Designing an antibody Fv against ribosomal protein eL30

The target was large ribosomal subunit protein eL30 from Euryarchaeota: MDVNREIKRTVDTGKVILGTNKSINSLKTGNAKMIIYTQNCPKSIKEDILYYSKISSIPILEFGGTSLELGTVCGKPFLVSVMAVMSPGESNILSGGKVYGN

The starting heavy (HC) and light (LC) chains, each numbered sequentially, were: VH: QVQLVQSGAEVKKPGASVKVSCKASGYNIRDDSTNWVRQATGQGLEWMGGMYALYGLTGYAQKFQGRVTMTTNTAISTAYMELSSLRSEDTAVYYCVRGIYRDTGDQDDNYFDPWGQGTLVTVSS VL: QSVLTQPPSASGTPGQRVTISCSGSSSNIEINDVSWYQQLPGTAPKLLIYSNNKRPSGVPDRFSGSKSGTSASLAIGGLQSEDEADYYCAAEGSSGSTAAVFGGGTRLTVL

Folding the sequences together gives this model.
């Protein structure tokens, strides 16, 4: 899977939330289909994402880049540290996530 | 006082390009995005795109992809929007506006403030 | 055809409370914050409400915003003649390259 292509396709054809607090809230309420977070996302935020993903059985994906790179992939004029997939649209992004239960 | 001041009105022929400038004062133009919104006479507001100068991030509305370029010269605190291949439908007032997006973990603010005074671009033969 | 739907006009008399609706969808208003802009005749838009219900400094408290489901509302209490303007809602779009989508605008007349 080309993760960048599938993220762009999700933004273009699906429904997404961009922003750390809004994305984590969608995870807490069980409404998100997936959470994507960046390598430079703060450790405490990563820990919250992992915890709520396990509880909600919502898959997560660590984006292989920084918030700058994720903002670029999303085609947005701002940084993106955390995003939620609410609908994948035409993308295959959901097959790239994991629910950590180990 | 935070302020955006735009270049003056322009009259263009179809097929030409226009470059509108937007000078920022009272804040560091590189620290927030500069966005461009247009309004045809008697019509609503249409977001065209934006640029976050600190990181060189751009986002353009799909309608304008391939015809719009947004740049910033941070040394003179000035943003630019260039629209090419002009048509009569491009006749509008063009606004620059500071976009506030703050993803700090505590708040996710996303709004436009302040707005420039607008630049009328008229495209006619 | 605006993605966010507003009534094209609204009216009230001085002292009344007027509400202006903004109807969106699960792709925008339901999942993203709403802002409101006032455009007085012949001028640029001005921020009125951000993050659904927050007022920037200098905006009177008779302006308030709310959001429920796929709809947002701007309320103007104690209507004054200077409130005669066009009002636009905006929301972050959840798809495509669009960072914001605007409502079609509501022209408020103070009778």
């Amino acid at each position: 899977m080309d993760v960048n292509r599938e993220i762009k396709r999700t933004v273009d054809t699906g429904k997404v939330i961009l922003g750390t607090n809004k994305s984590i809230n969608s995870l807490k309420t069980g409404n998100a289909k997936m959470i994507i977070y960046t390598q430079n996302c703060p450790k405490s935020i990563k820990e919250d994402i992992l915890y709520y993903s396990k509880i909600s059985s919502i898959p997560i994906l660590e984006f292989g880049g920084t918030s700058l790179e994720l903002g670029t992939v999303c085609g947005k004029p701002f940084l993106v540290s955390v995003m939620a997939v609410m609908s994948p649209g035409e993308s295959n992004i959901l097959s790239g996530g994991k629910v950590y239960g180990n | 006082q935070v302020q955006l001041v735009q270049s003056g009105a322009e009259v263009k022929k179809p097929g030409a390009s226009v470059k509108v400038s937007c000078k920022a004062s009272g804040y560091n133009i590189r620290d927030d995005s500069t966005n461009w919104v247009r309004q045809a006479t008697g019509q609503g507001l249409e977001w065209m795109g934006g640029m976050y100068a600190l990181y060189g991030l751009t986002g353009y509305a799909q309608k304008f992809q391939g015809r719009v370029t947004m740049t910033t010269n941070t040394a003179i605190s000035t943003a630019y929007m260039e629209l090419s291949s002009l048509r009569s439908e491009d006749t509008a007032v063009y606004y620059c506006v500071r976009g506030i997006y703050r993803d700090t973990g505590d708040q996710d603010d996303n709004y436009f403030d302040p707005w420039g005074q607008g630049t009328l671009v008229t495209v006619s033969s | 055809q605006s993605v966010l739907t507003q009534p094209p006009s609204a009216s009230g008399t001085p002292g009344q409370r007027v509400t202006i609706s903004c109807s969106g969808s699960s792709s925008n208003i339901e999942i993203n914050d709403v802002s409101w802009y006032q455009q007085l005749p012949g001028t640029a838009p001005k921020l009125l409400i951000y993050s659904n219900n927050k007022r920037p400094s200098g905006v009177p408290d008779r302006f308030s915003g709310s959001k429920s489901g796929t709809s947002a509302s701007l309320a103007i209490g104690g209507l004054q003649s200077e409130d005669e303007a066009d009002y636009y809602c905006a929301a972050e779009g959840s798809s495509g390259s669009t960072a914001a989508v605007f409502g079609g605008g509501t022209r408020l007349t103070v009778l």

All structures and binding outcomes here were computed rather than measured.

Round 1. The mutations were HC T to L at position 58 and LC N to W at position 32, and their predicted effect on binding was neutral. The tryptophan reached target L18, while the leucine stayed peripheral. Elsewhere, one backbone hydrogen bond formed and another broke. Neither mutation was kept.

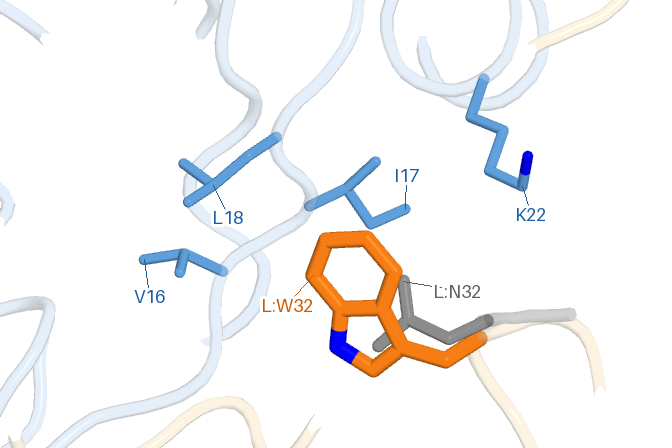
LC N to W at position 32 near target L18 and K22, with the old side chain gray, the new one orange and target residues blue. Only one of the repeated predictions is pictured each time, with dashes for its possible hydrogen bonds; the text follows the consensus of the predictions, so the two can differ.

Round 2. The variant with HC T to E at position 58 was expected to retain about the starting affinity. Like threonine, glutamate only grazed target G75, K76 and P77, forming no salt bridge. The starting design stayed.

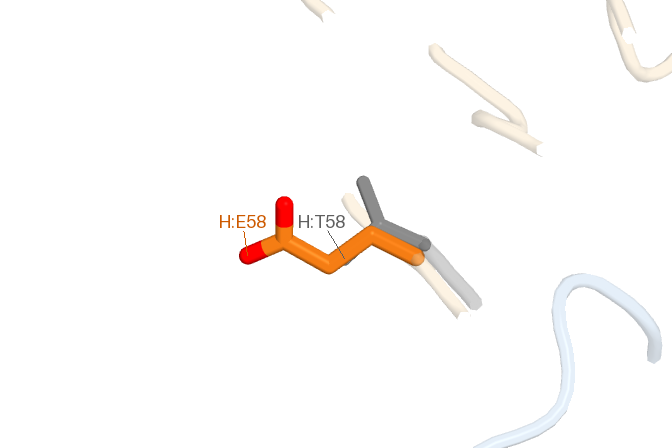
HC T to E at position 58, with no target residue close enough to draw.

Round 3. With HC G to Y at position 105, HC Q to E at position 107 and LC S to T at position 95, predicted binding improved. The tyrosine in CDR-H3 lay against target I24, I45 and D48, hydrogen bonding to D48 and, through its backbone, N21. HC D108 also gained a salt bridge to target K22. The other two positions remained marginal, which suggested, without proving, that the tyrosine was responsible. All three mutations were carried forward.

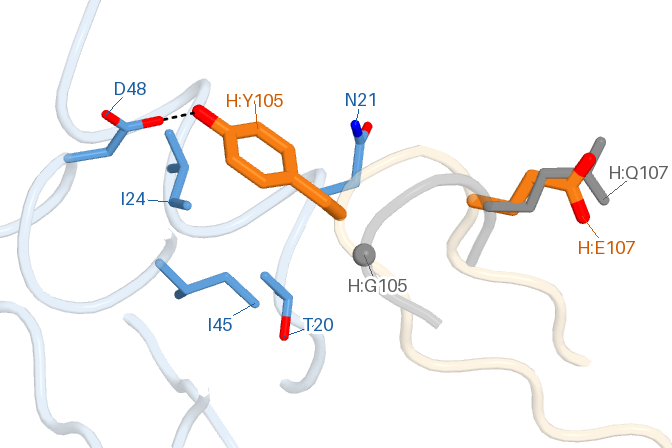
HC G to Y at position 105 and Q to E at position 107, near target N21, I24, I45 and D48.

Round 4. The binder was altered by HC G to R at position 50 and LC G to A at position 96. Its modelled grip loosened greatly, and no reliable pose emerged. The LC G96 backbone had bonded to target V11 and K76, while HC G50 lay near target P77. Either site may have lacked room for a side chain. Both glycines stayed.

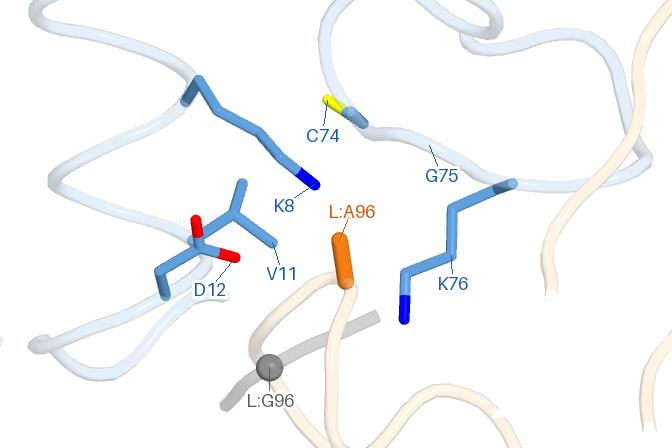
LC G to A at position 96, overlaid on the earlier pose near target V11, D12 and K76.

Round 5. After HC G to R at position 59 and LC T to S at position 98, computed binding deteriorated. The arginine contacted target G75, K76 and P77 and bonded to the T72 backbone, while the serine preserved a backbone bond to target K76. These contacts did not explain the decline. The pair was dropped.

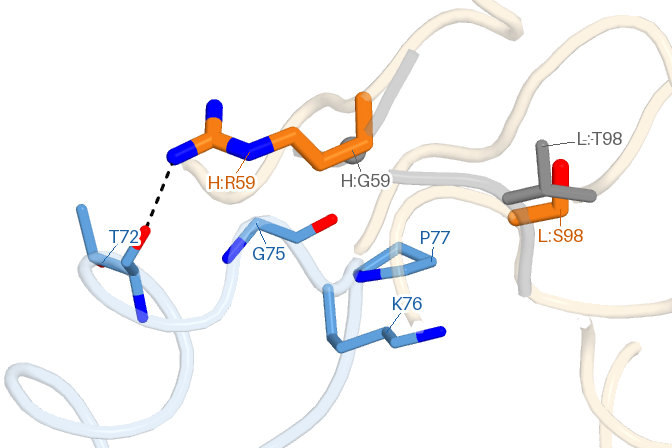
HC G to R at position 59 and LC T to S at position 98, near target T72, K76 and P77.

Round 6. Pairing HC Y to H at position 52 with HC T to E at position 58 was predicted to be strongly favorable. Both CDR-H2 residues merely brushed the target around P77, before and after, so contacts offered no explanation. The glutamate's neutrality in round 2 pointed toward the histidine or a combined effect, though the background had since changed. Both joined the best design so far.

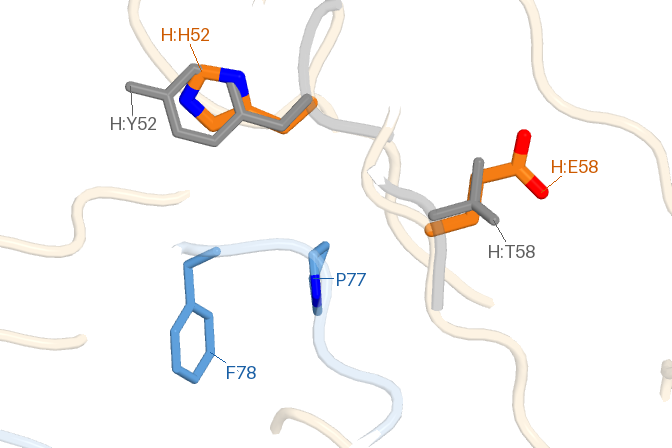
HC Y to H at position 52 and T to E at position 58, near target P77 and F78.

Round 7. The mutations were HC G to L at position 59, LC S to F at position 97 and LC A to P at position 99, and their predicted effect was highly unfavorable. The complex could not be modelled with confidence. Larger side chains may have crowded the target around G75, or proline may have distorted CDR-L3. None was kept.

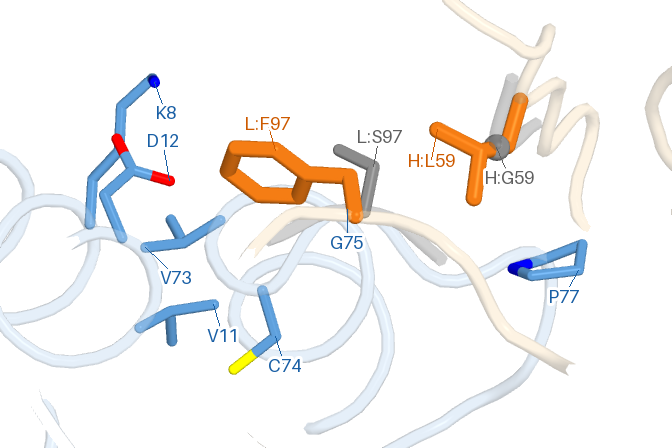
LC S to F at position 97 and HC G to L at position 59, near target V11, C74, G75 and P77.

Round 8. The variant with HC L to I at position 57, HC Y to H at position 101 and LC S to N at position 27 was expected to lose much affinity. The leucine had nestled among target L68, G71, T72, P77, F78 and L79. Isoleucine, which branches nearer the backbone, lost G71, T72 and L79, a plausible cause. The histidine still met target F78, but LC S26, beside the new asparagine, lost its bond to target K15. The set was discarded.

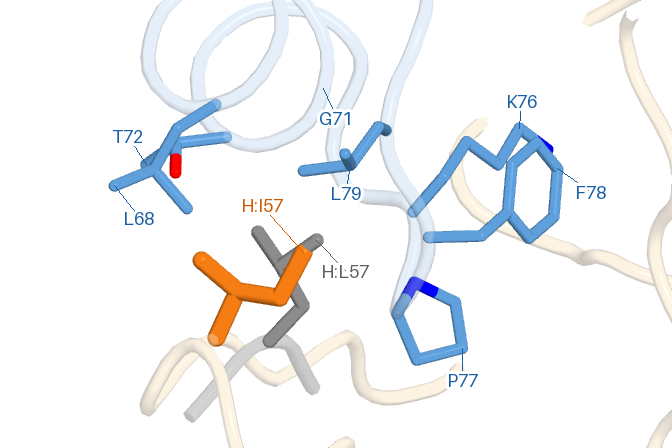
HC L to I at position 57, near target L68, T72, P77, F78 and L79.

Round 9. With HC Y to W at position 101 and HC D to R at position 103, predicted binding fell sharply against the best design so far. Tryptophan maintained contact with target F78. Arginine gave up the aspartate's hydrogen bonds to target T20, turning toward L18 and F78, and HC D108 lost its salt bridge. The added bulk or reversed charge may have unsettled CDR-H3. Neither was retained.

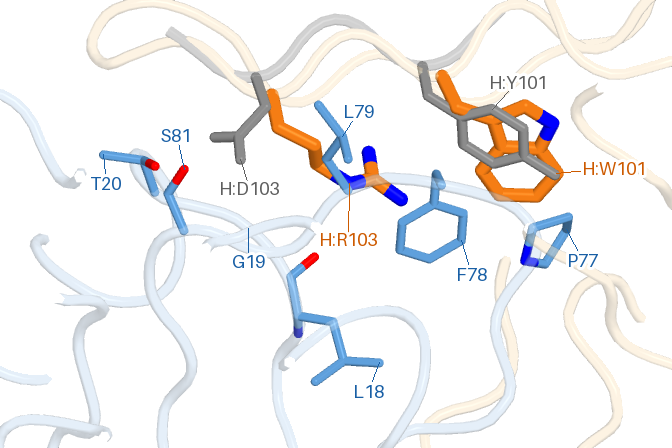
HC Y to W at position 101 and D to R at position 103, near target L18, T20 and F78.

Round 10. The binder was altered by LC A to V at position 99. Its modelled grip tightened greatly. Alanine had scarcely reached target K76, whereas valine rested against the P77 ring, apparently a good nonpolar fit. Nearby in CDR-L3, LC E92 gained a salt bridge to target K22, and LC S97 bonded to the target G75 backbone. The valine was carried forward.

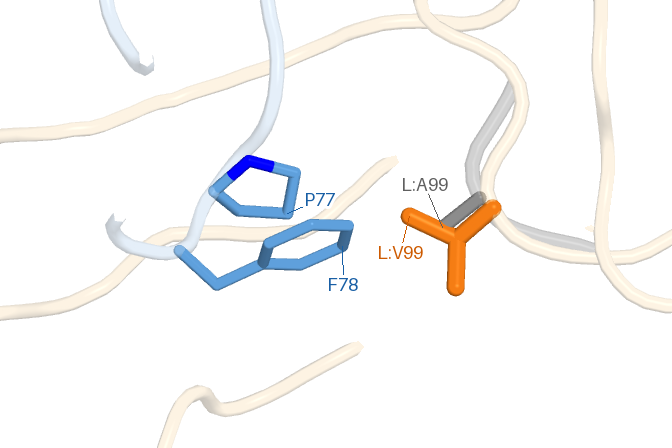
LC A to V at position 99, near target P77 and F78.

Round 11. After HC D to N at position 103, computed binding remained comparable. The similarly sized asparagine stayed against target G19 but lost both hydrogen bonds to T20, suggesting that neither those bonds nor the charge was essential. The aspartate stayed.

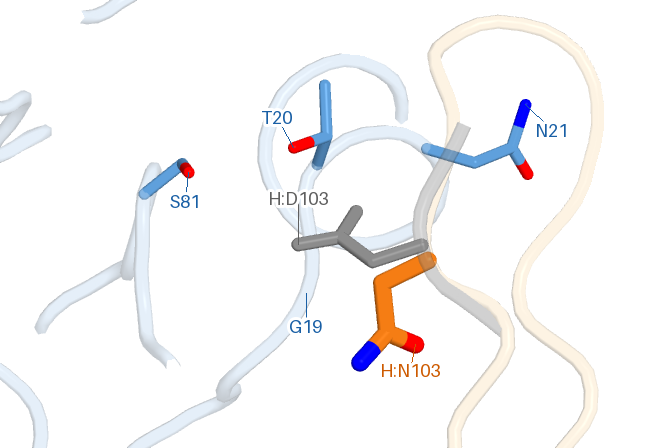
HC D to N at position 103, near target G19 and T20.

Round 12. Changing HC Y to H at position 105 had little predicted effect. Histidine traded contact with target I24 for I45 and lost the backbone bond to N21, but still hydrogen bonded to D48. Either polar ring seemed adequate, and the tyrosine remained.

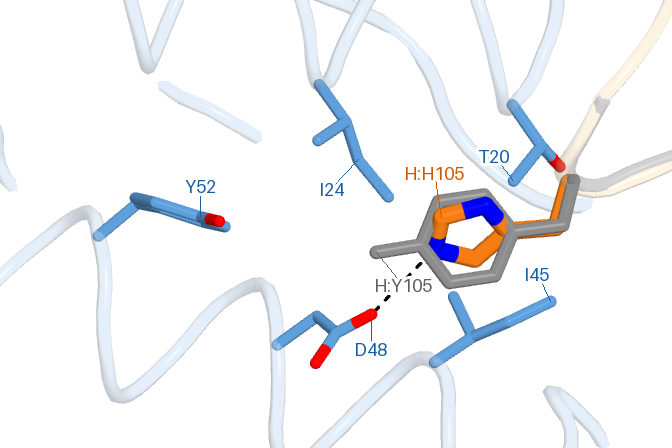
HC Y to H at position 105, near target I24, I45 and D48.

Round 13. The mutation was LC V to W at position 99, and its predicted effect was strongly unfavorable. Contact shifted from target P77 to F78. Despite some gains elsewhere, HC D108 lost its salt bridge to target K22 and LC I31 left target M86, suggesting that the large ring displaced neighboring loops. The valine stayed.

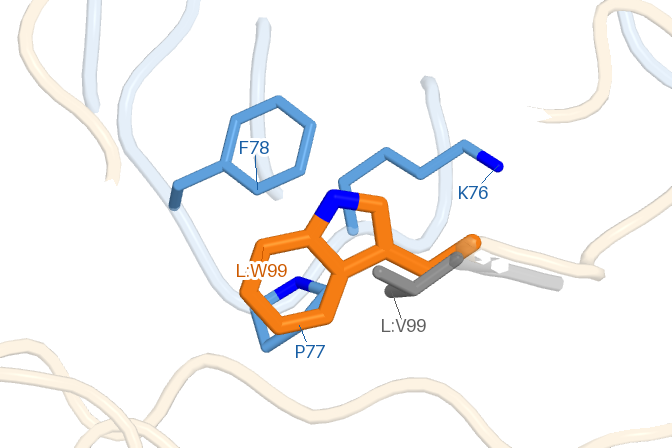
LC V to W at position 99, near target K76, P77 and F78.

Round 14. The variant with HC S to R at position 33, LC I to N at position 31 and LC S to G at position 97 was expected to bind far more weakly, and it yielded no dependable pose. Possible causes included losing the isoleucine's nonpolar contact with target K15, I17 and M86, losing the serine's bond to target G75, or crowding target P77 with arginine. All three were dropped.

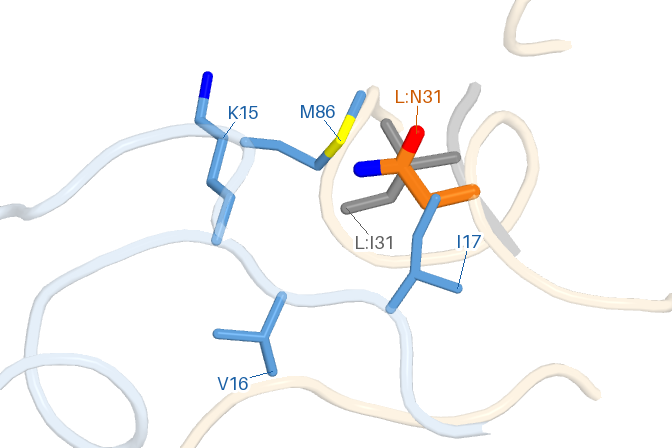
LC I to N at position 31, overlaid on the earlier pose near target K15, I17 and M86.

Round 15. With HC T to S at position 104, HC D to Q at position 108 and LC G to H at position 96, predicted binding declined against the best design so far. Serine added a backbone bond to target N21. Glutamine still bonded to the target backbone but could not form the K22 salt bridge, and histidine lost the glycine's bond to target K76. Either loss could have mattered. None was kept.

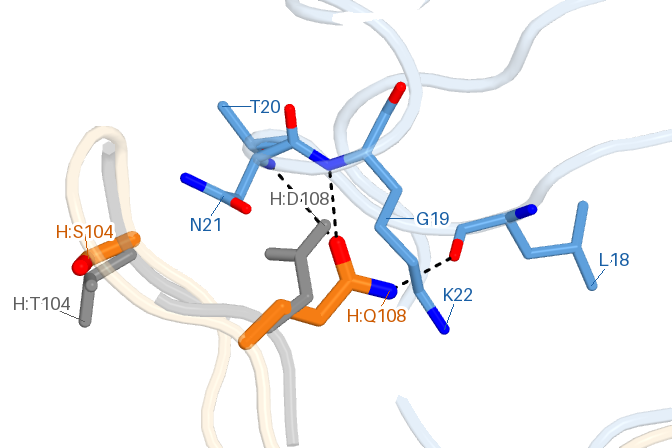
HC T to S at position 104 and D to Q at position 108, near target L18, N21 and K22.

Round 16. The binder was altered by HC L to W at position 57, HC E to H at position 58 and HC T to N at position 104. Its modelled grip loosened greatly. Tryptophan left target L68, T72, F78 and L79 for G75 and K76, perhaps too large for the leucine's site. The other two new residues made little or no contact, but HC Y105 lost its bonds to target N21 and D48. The set was discarded.

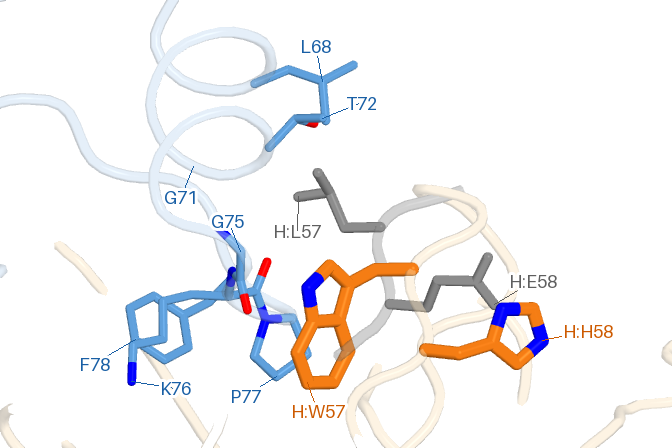
HC L to W at position 57 and E to H at position 58, near target L68, G75, K76 and P77.

Round 17. After HC D to Y at position 106 and HC D to Q at position 108, computed binding remained comparable. HC position 106 still only skimmed target N21, while glutamine again bonded to the target backbone without a salt bridge. This suggested that the decline in round 15 came from its other mutations, unless the tyrosine compensated here. Neither was adopted.

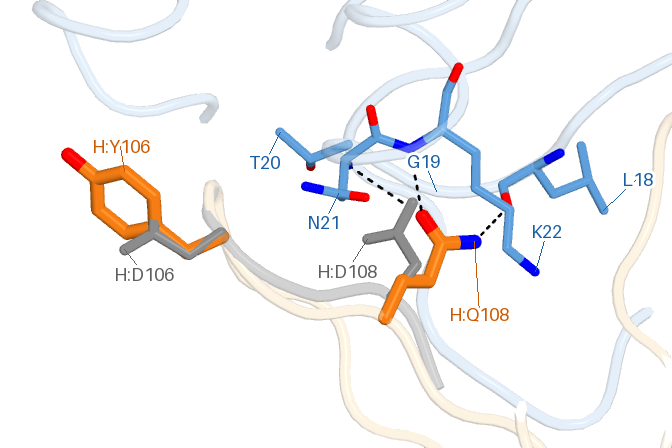
HC D to Y at position 106 and D to Q at position 108, near target G19, N21 and K22.

The best design overall came from round 10, with a confidently modelled interface and far better predicted binding than the start. It carried HC H52, E58, Y105 and E107, and LC T95 and V99: VH: QVQLVQSGAEVKKPGASVKVSCKASGYNIRDDSTNWVRQATGQGLEWMGGMHALYGLEGYAQKFQGRVTMTTNTAISTAYMELSSLRSEDTAVYYCVRGIYRDTYDEDDNYFDPWGQGTLVTVSS VL: QSVLTQPPSASGTPGQRVTISCSGSSSNIEINDVSWYQQLPGTAPKLLIYSNNKRPSGVPDRFSGSKSGTSASLAIGGLQSEDEADYYCAAEGSTGSTVAVFGGGTRLTVL

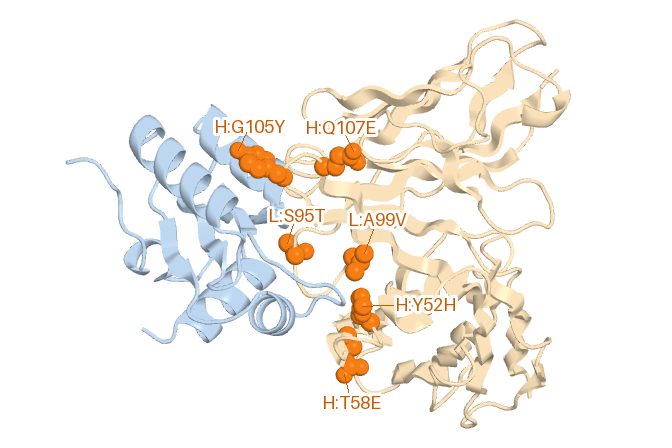
The final complex, with the target pale blue, the binder pale orange and side chains that differ from the start as orange spheres.

Around target P77 and F78, the predictions favored closely fitted nonpolar side chains: leucine at HC 57 and valine at LC 99, the only individually demonstrated gain. HC Y55 and Y101 added aromatic contacts, and HC H52 with E58 was favored for unclear reasons. Along target G19 to K22, the predictions favored polar groups, accepting aspartate or asparagine at HC 103 and aspartate or probably glutamine at HC 108, with acidic LC D33 and E92 meeting the lysine. Tyrosine or histidine at HC 105 suited target D48, and nonpolar LC I31 covered target I17 and M86.

The predictions argued against tryptophan at LC 99. Less certainly, because these mutations came in groups, they also argued against arginine at HC 103 and against replacing HC L57, HC Y101, LC I31 or the glycines at HC 50, HC 59 and LC 96.